Nanobody variants against a DUF2188 domain-containing protein

The target was a DUF2188 domain-containing protein from Rhizobiaceae.

Target sequence: MQTQECLQLHFDVRSGRALLTYGDREYLLPEVYSTKEKAQTAAQHFAWEELGWKHRALDIRGASDVPVWLR

Starting nanobody, numbered sequentially along the chain: EVQLVESGGGLVQPGGSLRLSCAASGFSFEYYLMSWVRQAPGKGLEWVATISSDGGTTDYVDSVQGRFTISRDNAKKSLYLQMNSLRAEDTAVYYCARIAPIDISTGRWFAKRGQGTLVTVSS

Folding the sequences together gives this model.
């Protein structure tokens, strides 16, 4: 079962807006994205740089390896 | 280690022009929405302009529309503000700001800003 520790990105294809959830925290991405993949990449960099993912495990080598689940 | 360093401020006469620059480091600049904000003497922060991460979309506060142009160069990790037709009311410290995703519980949208660069418009 997926836990609250997973990064999940909720993308609204009509508005181009994205919400990133991680546990009980919710982060609204400020941009309008043309694709969910662009929003996912932005979320990966945010998690890497600001949510501590660059310090988590040796098998995550950069922002592009951060597991963000598209919803 | 996010760093934003503004430059290009100075003294200028009304009607003059200045170009502000912001050098960014310590983060993936090309994935972030960026803004200029300013603070006039004795006043709070005022939003001036915002540019999308890819540079394709810009927005401005009404008082500077048509006079100021925000731009970015993602290869150089730099943000710019071209200011034309300057007025005394534009006198302020100008800050470069990285706009982080908003934590809904706090409502915050300014994650980091630099030290600022002073623009003085005076006869």
């Amino acid at each position: 079962m997926q836990t609250q520790e997973c990064l999940q990105l909720h993308f609204d294809v009509r508005s181009g807006r994205a919400l990133l959830t991680y546990g009980d925290r919710e982060y609204l991405l400020p941009e309008v994205y043309s694709t969910k993949e662009k929003a996912q990449t932005a979320a990966q960099h945010f998690a890497w740089e600001e949510l501590g993912w660059k310090h988590r495990a040796l098998d995550i080598r950069g922002a592009s390896d951060v597991p963000v689940w598209l919803r | 280690e996010v760093q934003l360093v503004e430059s290009g401020g100075g003294l200028v006469q009304p009607g003059g022009s200045l170009r502000l620059s912001c050098a960014a480091s310590g983060f993936s600049f090309e994935y972030y929405l960026m803004s200029w904000v300013r603070q006039a003497p004795g006043k709070g922060l005022e939003w001036v302009a915002t540019i999308s991460s890819d540079g394709g979309t810009t927005d401005y506060v009404d008082s500077v529309q048509g006079r100021f142009t925000i731009s970015r160069d993602n290869a150089k990790k730099s943000l710019y503000l071209q200011m034309n037709s300057l007025r005394a009311e534009d006198t302020a410290v100008y800050y470069c700001a990285r706009i982080a995703p908003i934590d809904i519980s706090t409502g915050r949208w300014f994650a980091k800003r630099g030290q600022g660069t002073l623009v003085t418009v005076s006869s």

All structures and binding outcomes described here were computed by a model, and none was measured experimentally.

The first design introduced R98Y into CDR3, replacing an arginine that formed a salt bridge with target E50. Predicted affinity fell relative to the starting nanobody. The variant could not be placed reliably on the target, but a neutral tyrosine presumably forfeited the charge pairing.

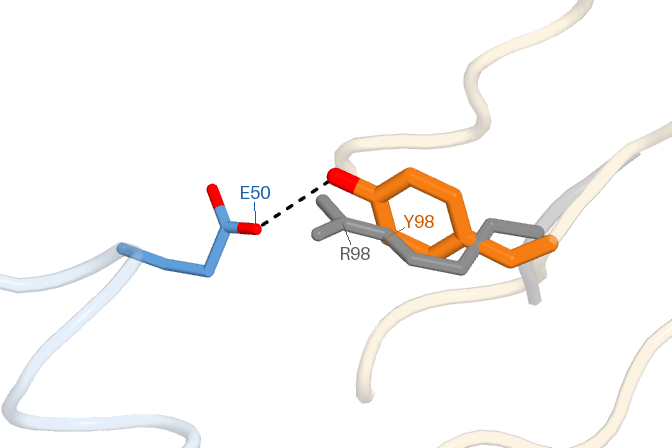
R98Y beside target E50, with the old side chain in gray, the new one in orange and the target in blue. Here and below, any dashes link polar atoms that lie close in one sampled model; only those that persist from model to model count as bonds in the text.

The CDR1 mutation L33R replaced a leucine that lay against target P30 and E31. This design was a far poorer predicted binder than the start. Its pose was uncertain; a long, charged side chain may have fitted badly against the nonpolar proline ring, despite the nearby glutamate.

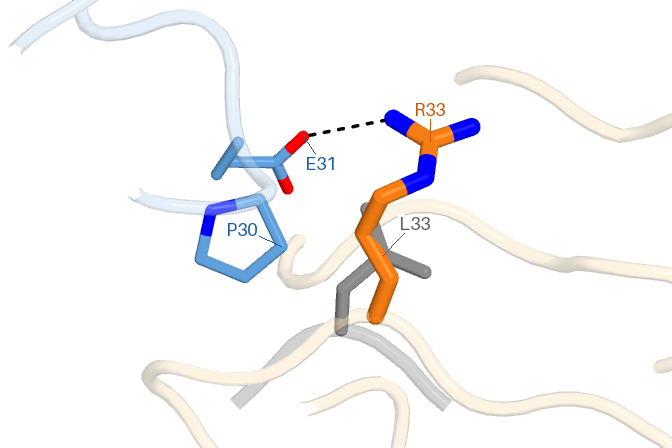
L33R with target P30 and E31.

Also in CDR1, Y31N exchanged a tyrosine resting on T41 and H45 of the target helix. The modelled interaction became much weaker. No dependable structure emerged, although asparagine was probably too small and polar to replace the ring's packing.

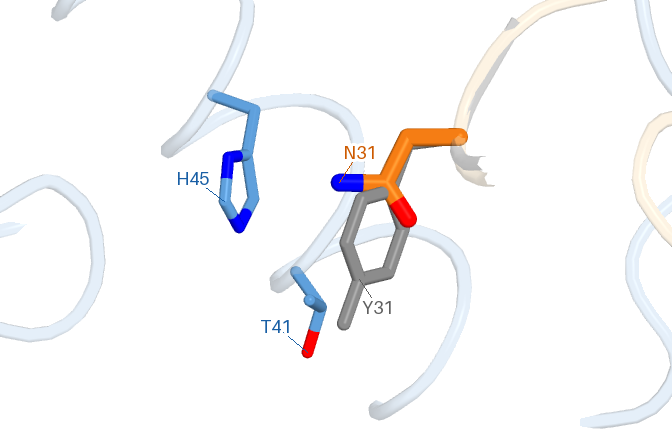
Y31N, laid onto the earlier design's pose, with target T41 and H45.

The neighbouring binder residue, which touched and hydrogen-bonded to target E49, was changed by Y32N. Predicted affinity stayed about the same, and the start remained the current lead. The asparagine only grazed target E31 and E49, suggesting that the tyrosine's hydrogen bond had contributed little.

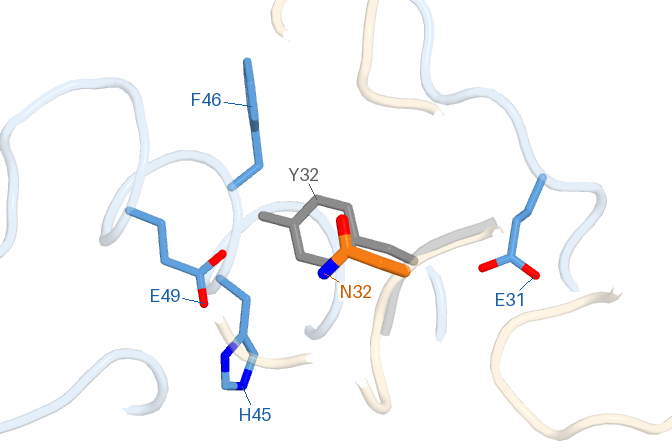
Y32N among target E31, H45, F46 and E49.

L33H placed histidine where the binder's leucine met target P30 and E31. By the model, this design was much less likely to bind, and its contacts could not be assigned. Together with L33R, it suggested that this patch preferred an aliphatic side chain to a polar one.

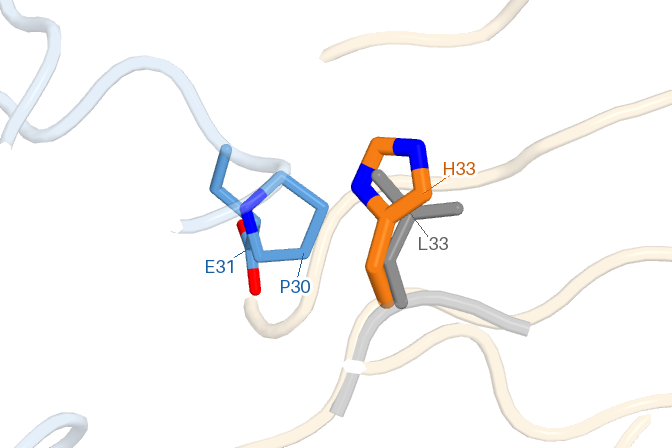
L33H with target P30 and E31.

In CDR3, P101A removed a proline that contacted target L29, P30 and F46. Predicted affinity rose, and the design became the current lead. The alanine retained only target F46, but binder Y32, A100 and F110 gained contacts with target H45, F46 and Y27, respectively, while binder S28 lost its hold on target H45 and E49. Removing the rigid proline may have let the loops settle differently.

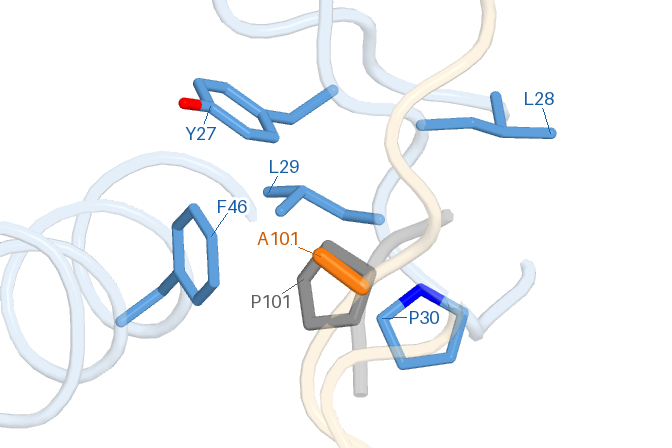
P101A with target Y27, L28, L29, P30 and F46.

Two CDR3 mutations were added to this lead: S105N, at a serine only marginally touching target R25 and E26, and F110V, at a phenylalanine packed against target Y27, F46 and E50. The predicted effect was positive, and both were carried forward. The asparagine hydrogen-bonded to the backbone of target D24, and the valine kept the phenylalanine's partners. Binder A100 now reached target E50, and binder A101 and I104 reached target Y27, although binder D103 lost its salt bridge to target R25. The new bond or closer packing could have been responsible, but neither mutation was tested alone.

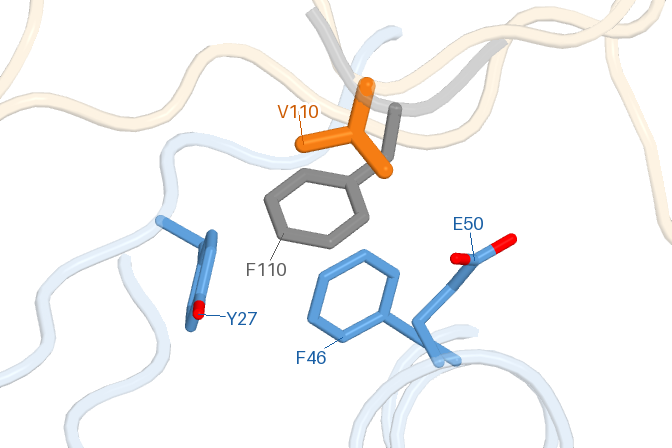
F110V with target Y27, F46 and E50.

The next design combined Y31L, at the tyrosine on target T41 and H45, with I104D, at a CDR3 isoleucine that contacted target E26, Y27 and L28 and paired with the backbone of E26. It was a poorer predicted binder than the current lead. The leucine touched only target H45, and binder Y32 lost a hydrogen bond to that residue's backbone. The aspartate kept the backbone pairing and touched target L19 and E26, but brought its negative charge close to that of E26. Repulsion, reduced helix packing or both could explain the decline.

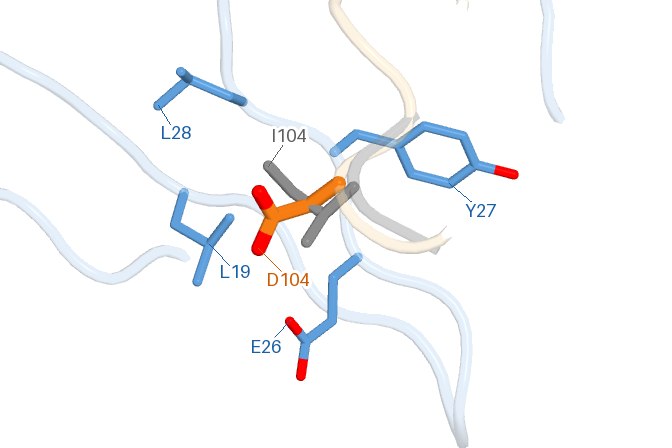
I104D with target L19, E26, Y27 and L28.

D103M replaced a CDR3 aspartate lying against target Y27. The modelled interaction weakened. Methionine touched the same tyrosine, while binder I104 lost its contact there. The longer side chain may have disturbed the loop, though the contacts gave no firm explanation.

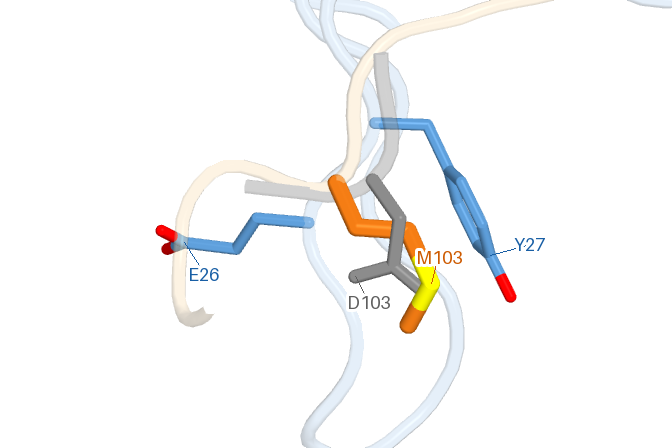
D103M with target E26 and Y27.

A100S added a hydroxyl to the CDR3 alanine that contacted target F46 and E50. The predicted effect was neutral, and the mutation was not retained. Serine stayed on target F46 and hydrogen-bonded to target E50, a bond that perhaps only repaid the cost of removing water from the two groups.

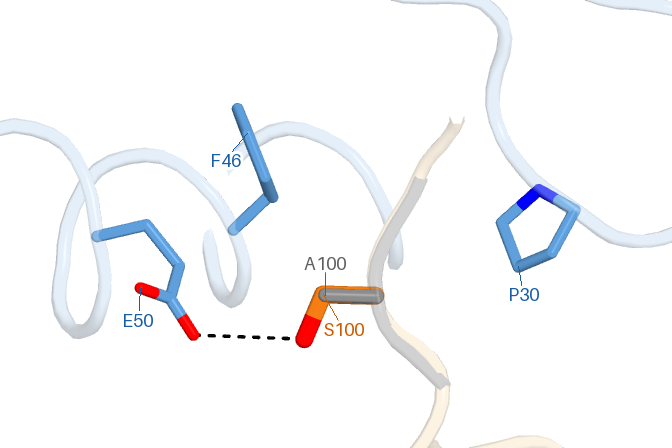
A100S with target P30, F46 and E50.

V110Y put an aromatic ring where the binder's valine met target Y27, F46 and E50. Predicted affinity was essentially unchanged, so valine stayed. Tyrosine kept the same partners, binder I104 reached target L19, and binder N105 bonded to target E26. However, binder A100 lost target E50, and binder A101 and I104 lost target Y27, so gains and losses may have cancelled.

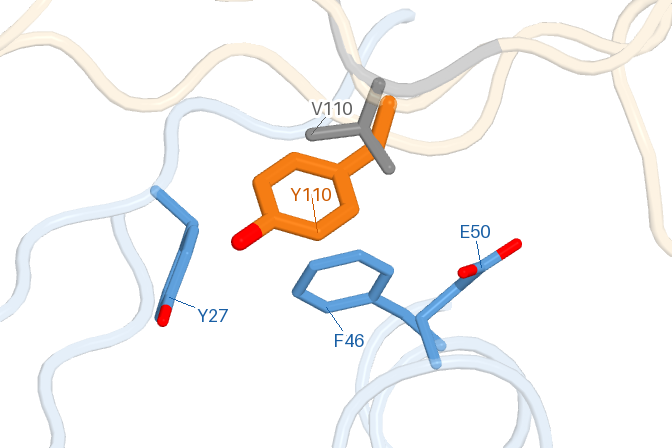
V110Y with target Y27, F46 and E50.

A100I and D103Y were made together, at the alanine on target F46 and E50 and the aspartate on target Y27. Predicted affinity fell sharply, and the model gave no trustworthy arrangement of the complex. Either larger side chain could have crowded CDR3 against the target, but their effects could not be separated.

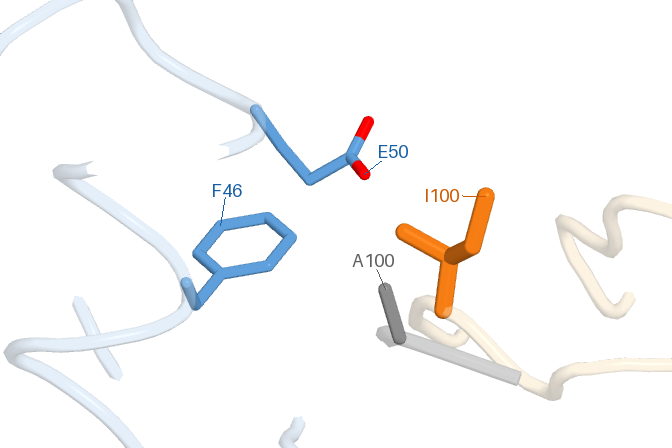
A100I with target F46 and E50.

I102Y changed a CDR3 isoleucine that both packed against target L28 and formed a backbone-to-backbone hydrogen bond with it. The design was a better predicted binder and became the current lead. Tyrosine kept the backbone bond without the packing. Binder N105 shifted its hydrogen bond from the backbone of target D24 to that of target E26, while binder A100 and I104 lost contact with target E50 and Y27, respectively. CDR3 may have aligned better along the target strand, but no contact of the new ring explained the gain.

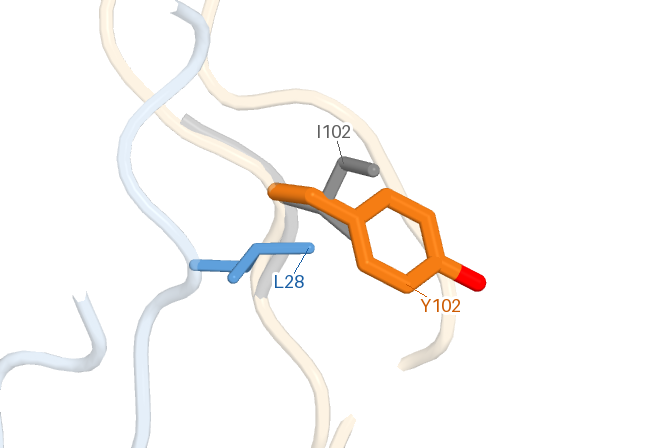
I102Y with target L28.

In CDR2, S53T altered a serine that hydrogen-bonded to target E31 through both backbone and side chain. The predicted effect was negative. Threonine preserved both bonds and added packing on the glutamate, and binder Y32 and A100 gained contacts with target E49 and E50, respectively. These changes did not account for the decline.

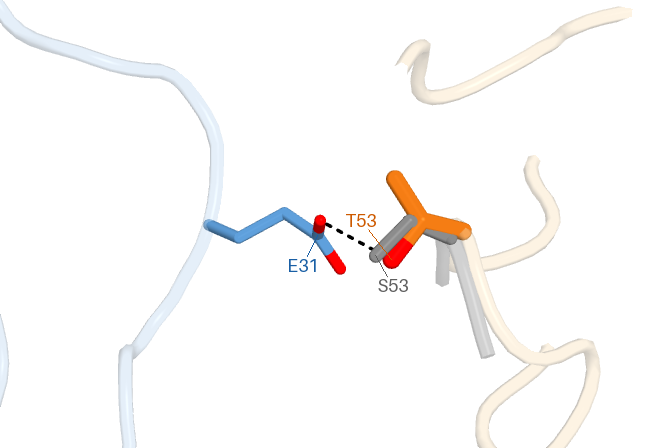
S53T with target E31.

Y32P, at the tyrosine that lay on target H45 and bonded to its backbone, was paired with R98E, at the arginine bridging to target E50. The model rated this design far less likely to bind than the current lead and left its pose unresolved. Glutamate would be expected to repel target E50, and proline could have distorted CDR1, but the share of each was unknown.

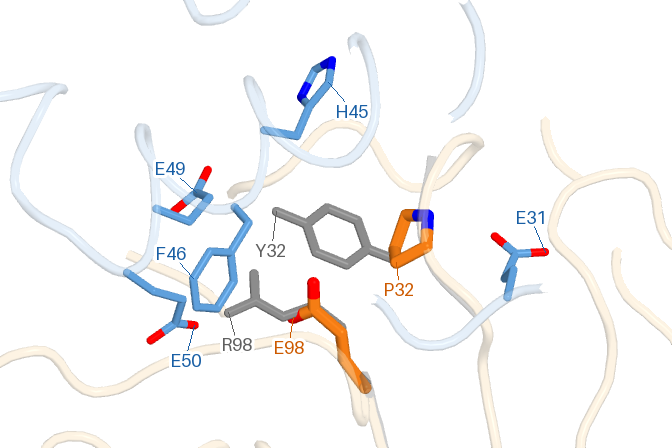
Y32P and R98E, laid onto the earlier design's pose, with target E31, H45, F46, E49 and E50.

A100S was then made in the lead carrying I102Y, where the alanine touched only target F46. The modelled interaction was about as strong as before, and alanine was kept. Serine likewise touched only target F46, suggesting that a small side chain sufficed with or without a hydroxyl.

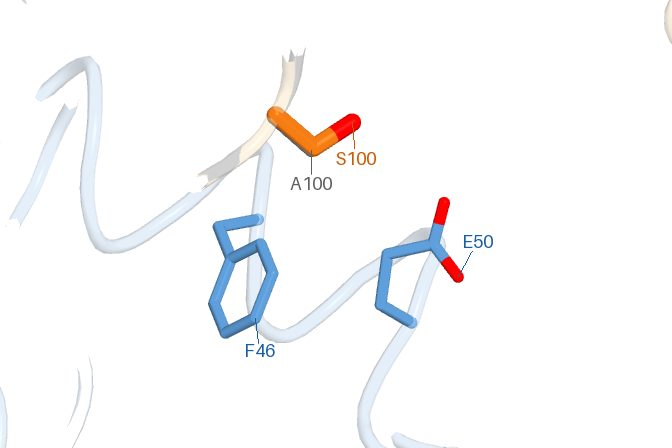
A100S with target F46 and E50.

S52F replaced a CDR2 serine that made only glancing contact with target E31. The design was about equally likely to bind, by the model, and was not carried forward. Phenylalanine lay against target E31 and V32, so there was apparently room for a ring but little to gain from it.

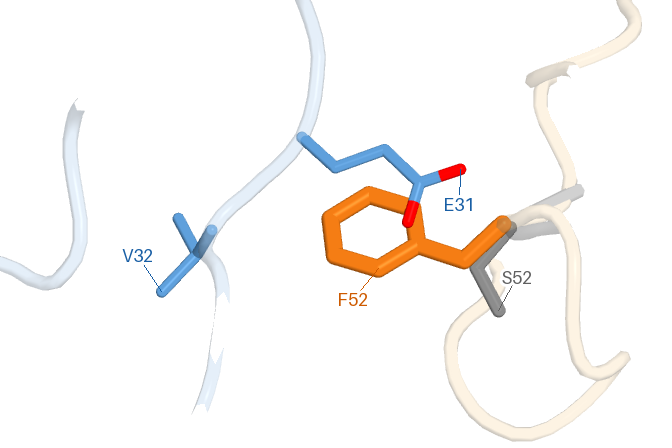
S52F with target E31 and V32.

R98H substituted histidine for the arginine in the salt bridge with target E50. Predicted affinity dropped. Histidine scarcely reached the glutamate, and new contacts of binder Y32 with target E49 and binder A100 with target E50 did not compensate. As with R98Y, the likely cause was the loss of a long, positively charged side chain.

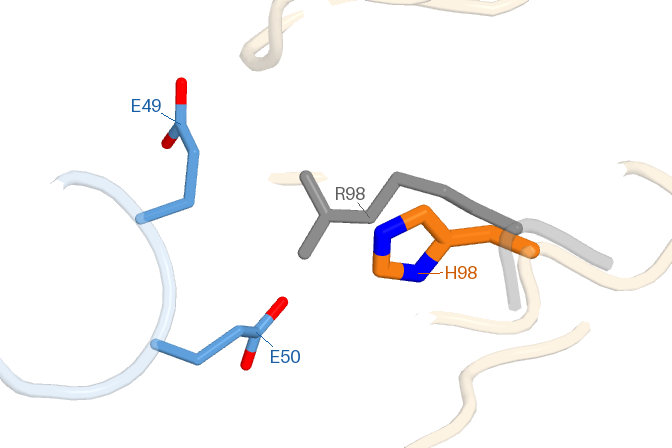
R98H with target E49 and E50.

The best design overall carried P101A, I102Y, S105N and F110V, all in CDR3. It was a far better predicted binder than the start, and its interface was modelled with confidence.

Final sequence: EVQLVESGGGLVQPGGSLRLSCAASGFSFEYYLMSWVRQAPGKGLEWVATISSDGGTTDYVDSVQGRFTISRDNAKKSLYLQMNSLRAEDTAVYYCARIAAYDINTGRWVAKRGQGTLVTVSS

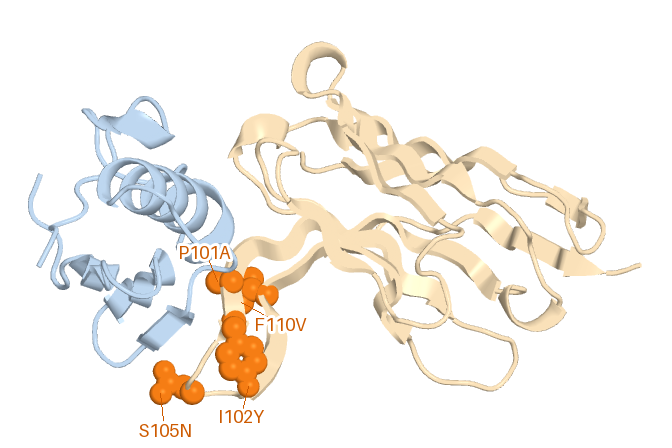
The final complex, with the target in pale blue, the binder in pale orange and side chains that differ from the start as orange spheres.

The predictions favored a binder whose CDR3 ran along the target strand, with the backbones of binder Y102 and I104 paired to target L28 and E26, binder N105 bonded to the backbone of target E26, and binder D103 resting on target Y27. Around target Y27 and F46, they favored a small residue at binder position 100 and alanine over proline at 101, while valine and tyrosine served about equally at 110. The preferred partners elsewhere were binder R98 for the charge of target E50, the ring of binder Y31 for target T41 and H45, aliphatic binder L33 for target P30, and binder S53 for hydrogen bonds to target E31.

The model disfavored replacing binder R98 or placing arginine or histidine at binder position 33, asparagine at 31, threonine at 53 or methionine at 103. An acidic residue at 104 beside target E26, a bulky one at 100 and proline at 32 were also suspect, though each was tested only alongside another mutation. Additional contacts alone did not reliably raise predicted affinity.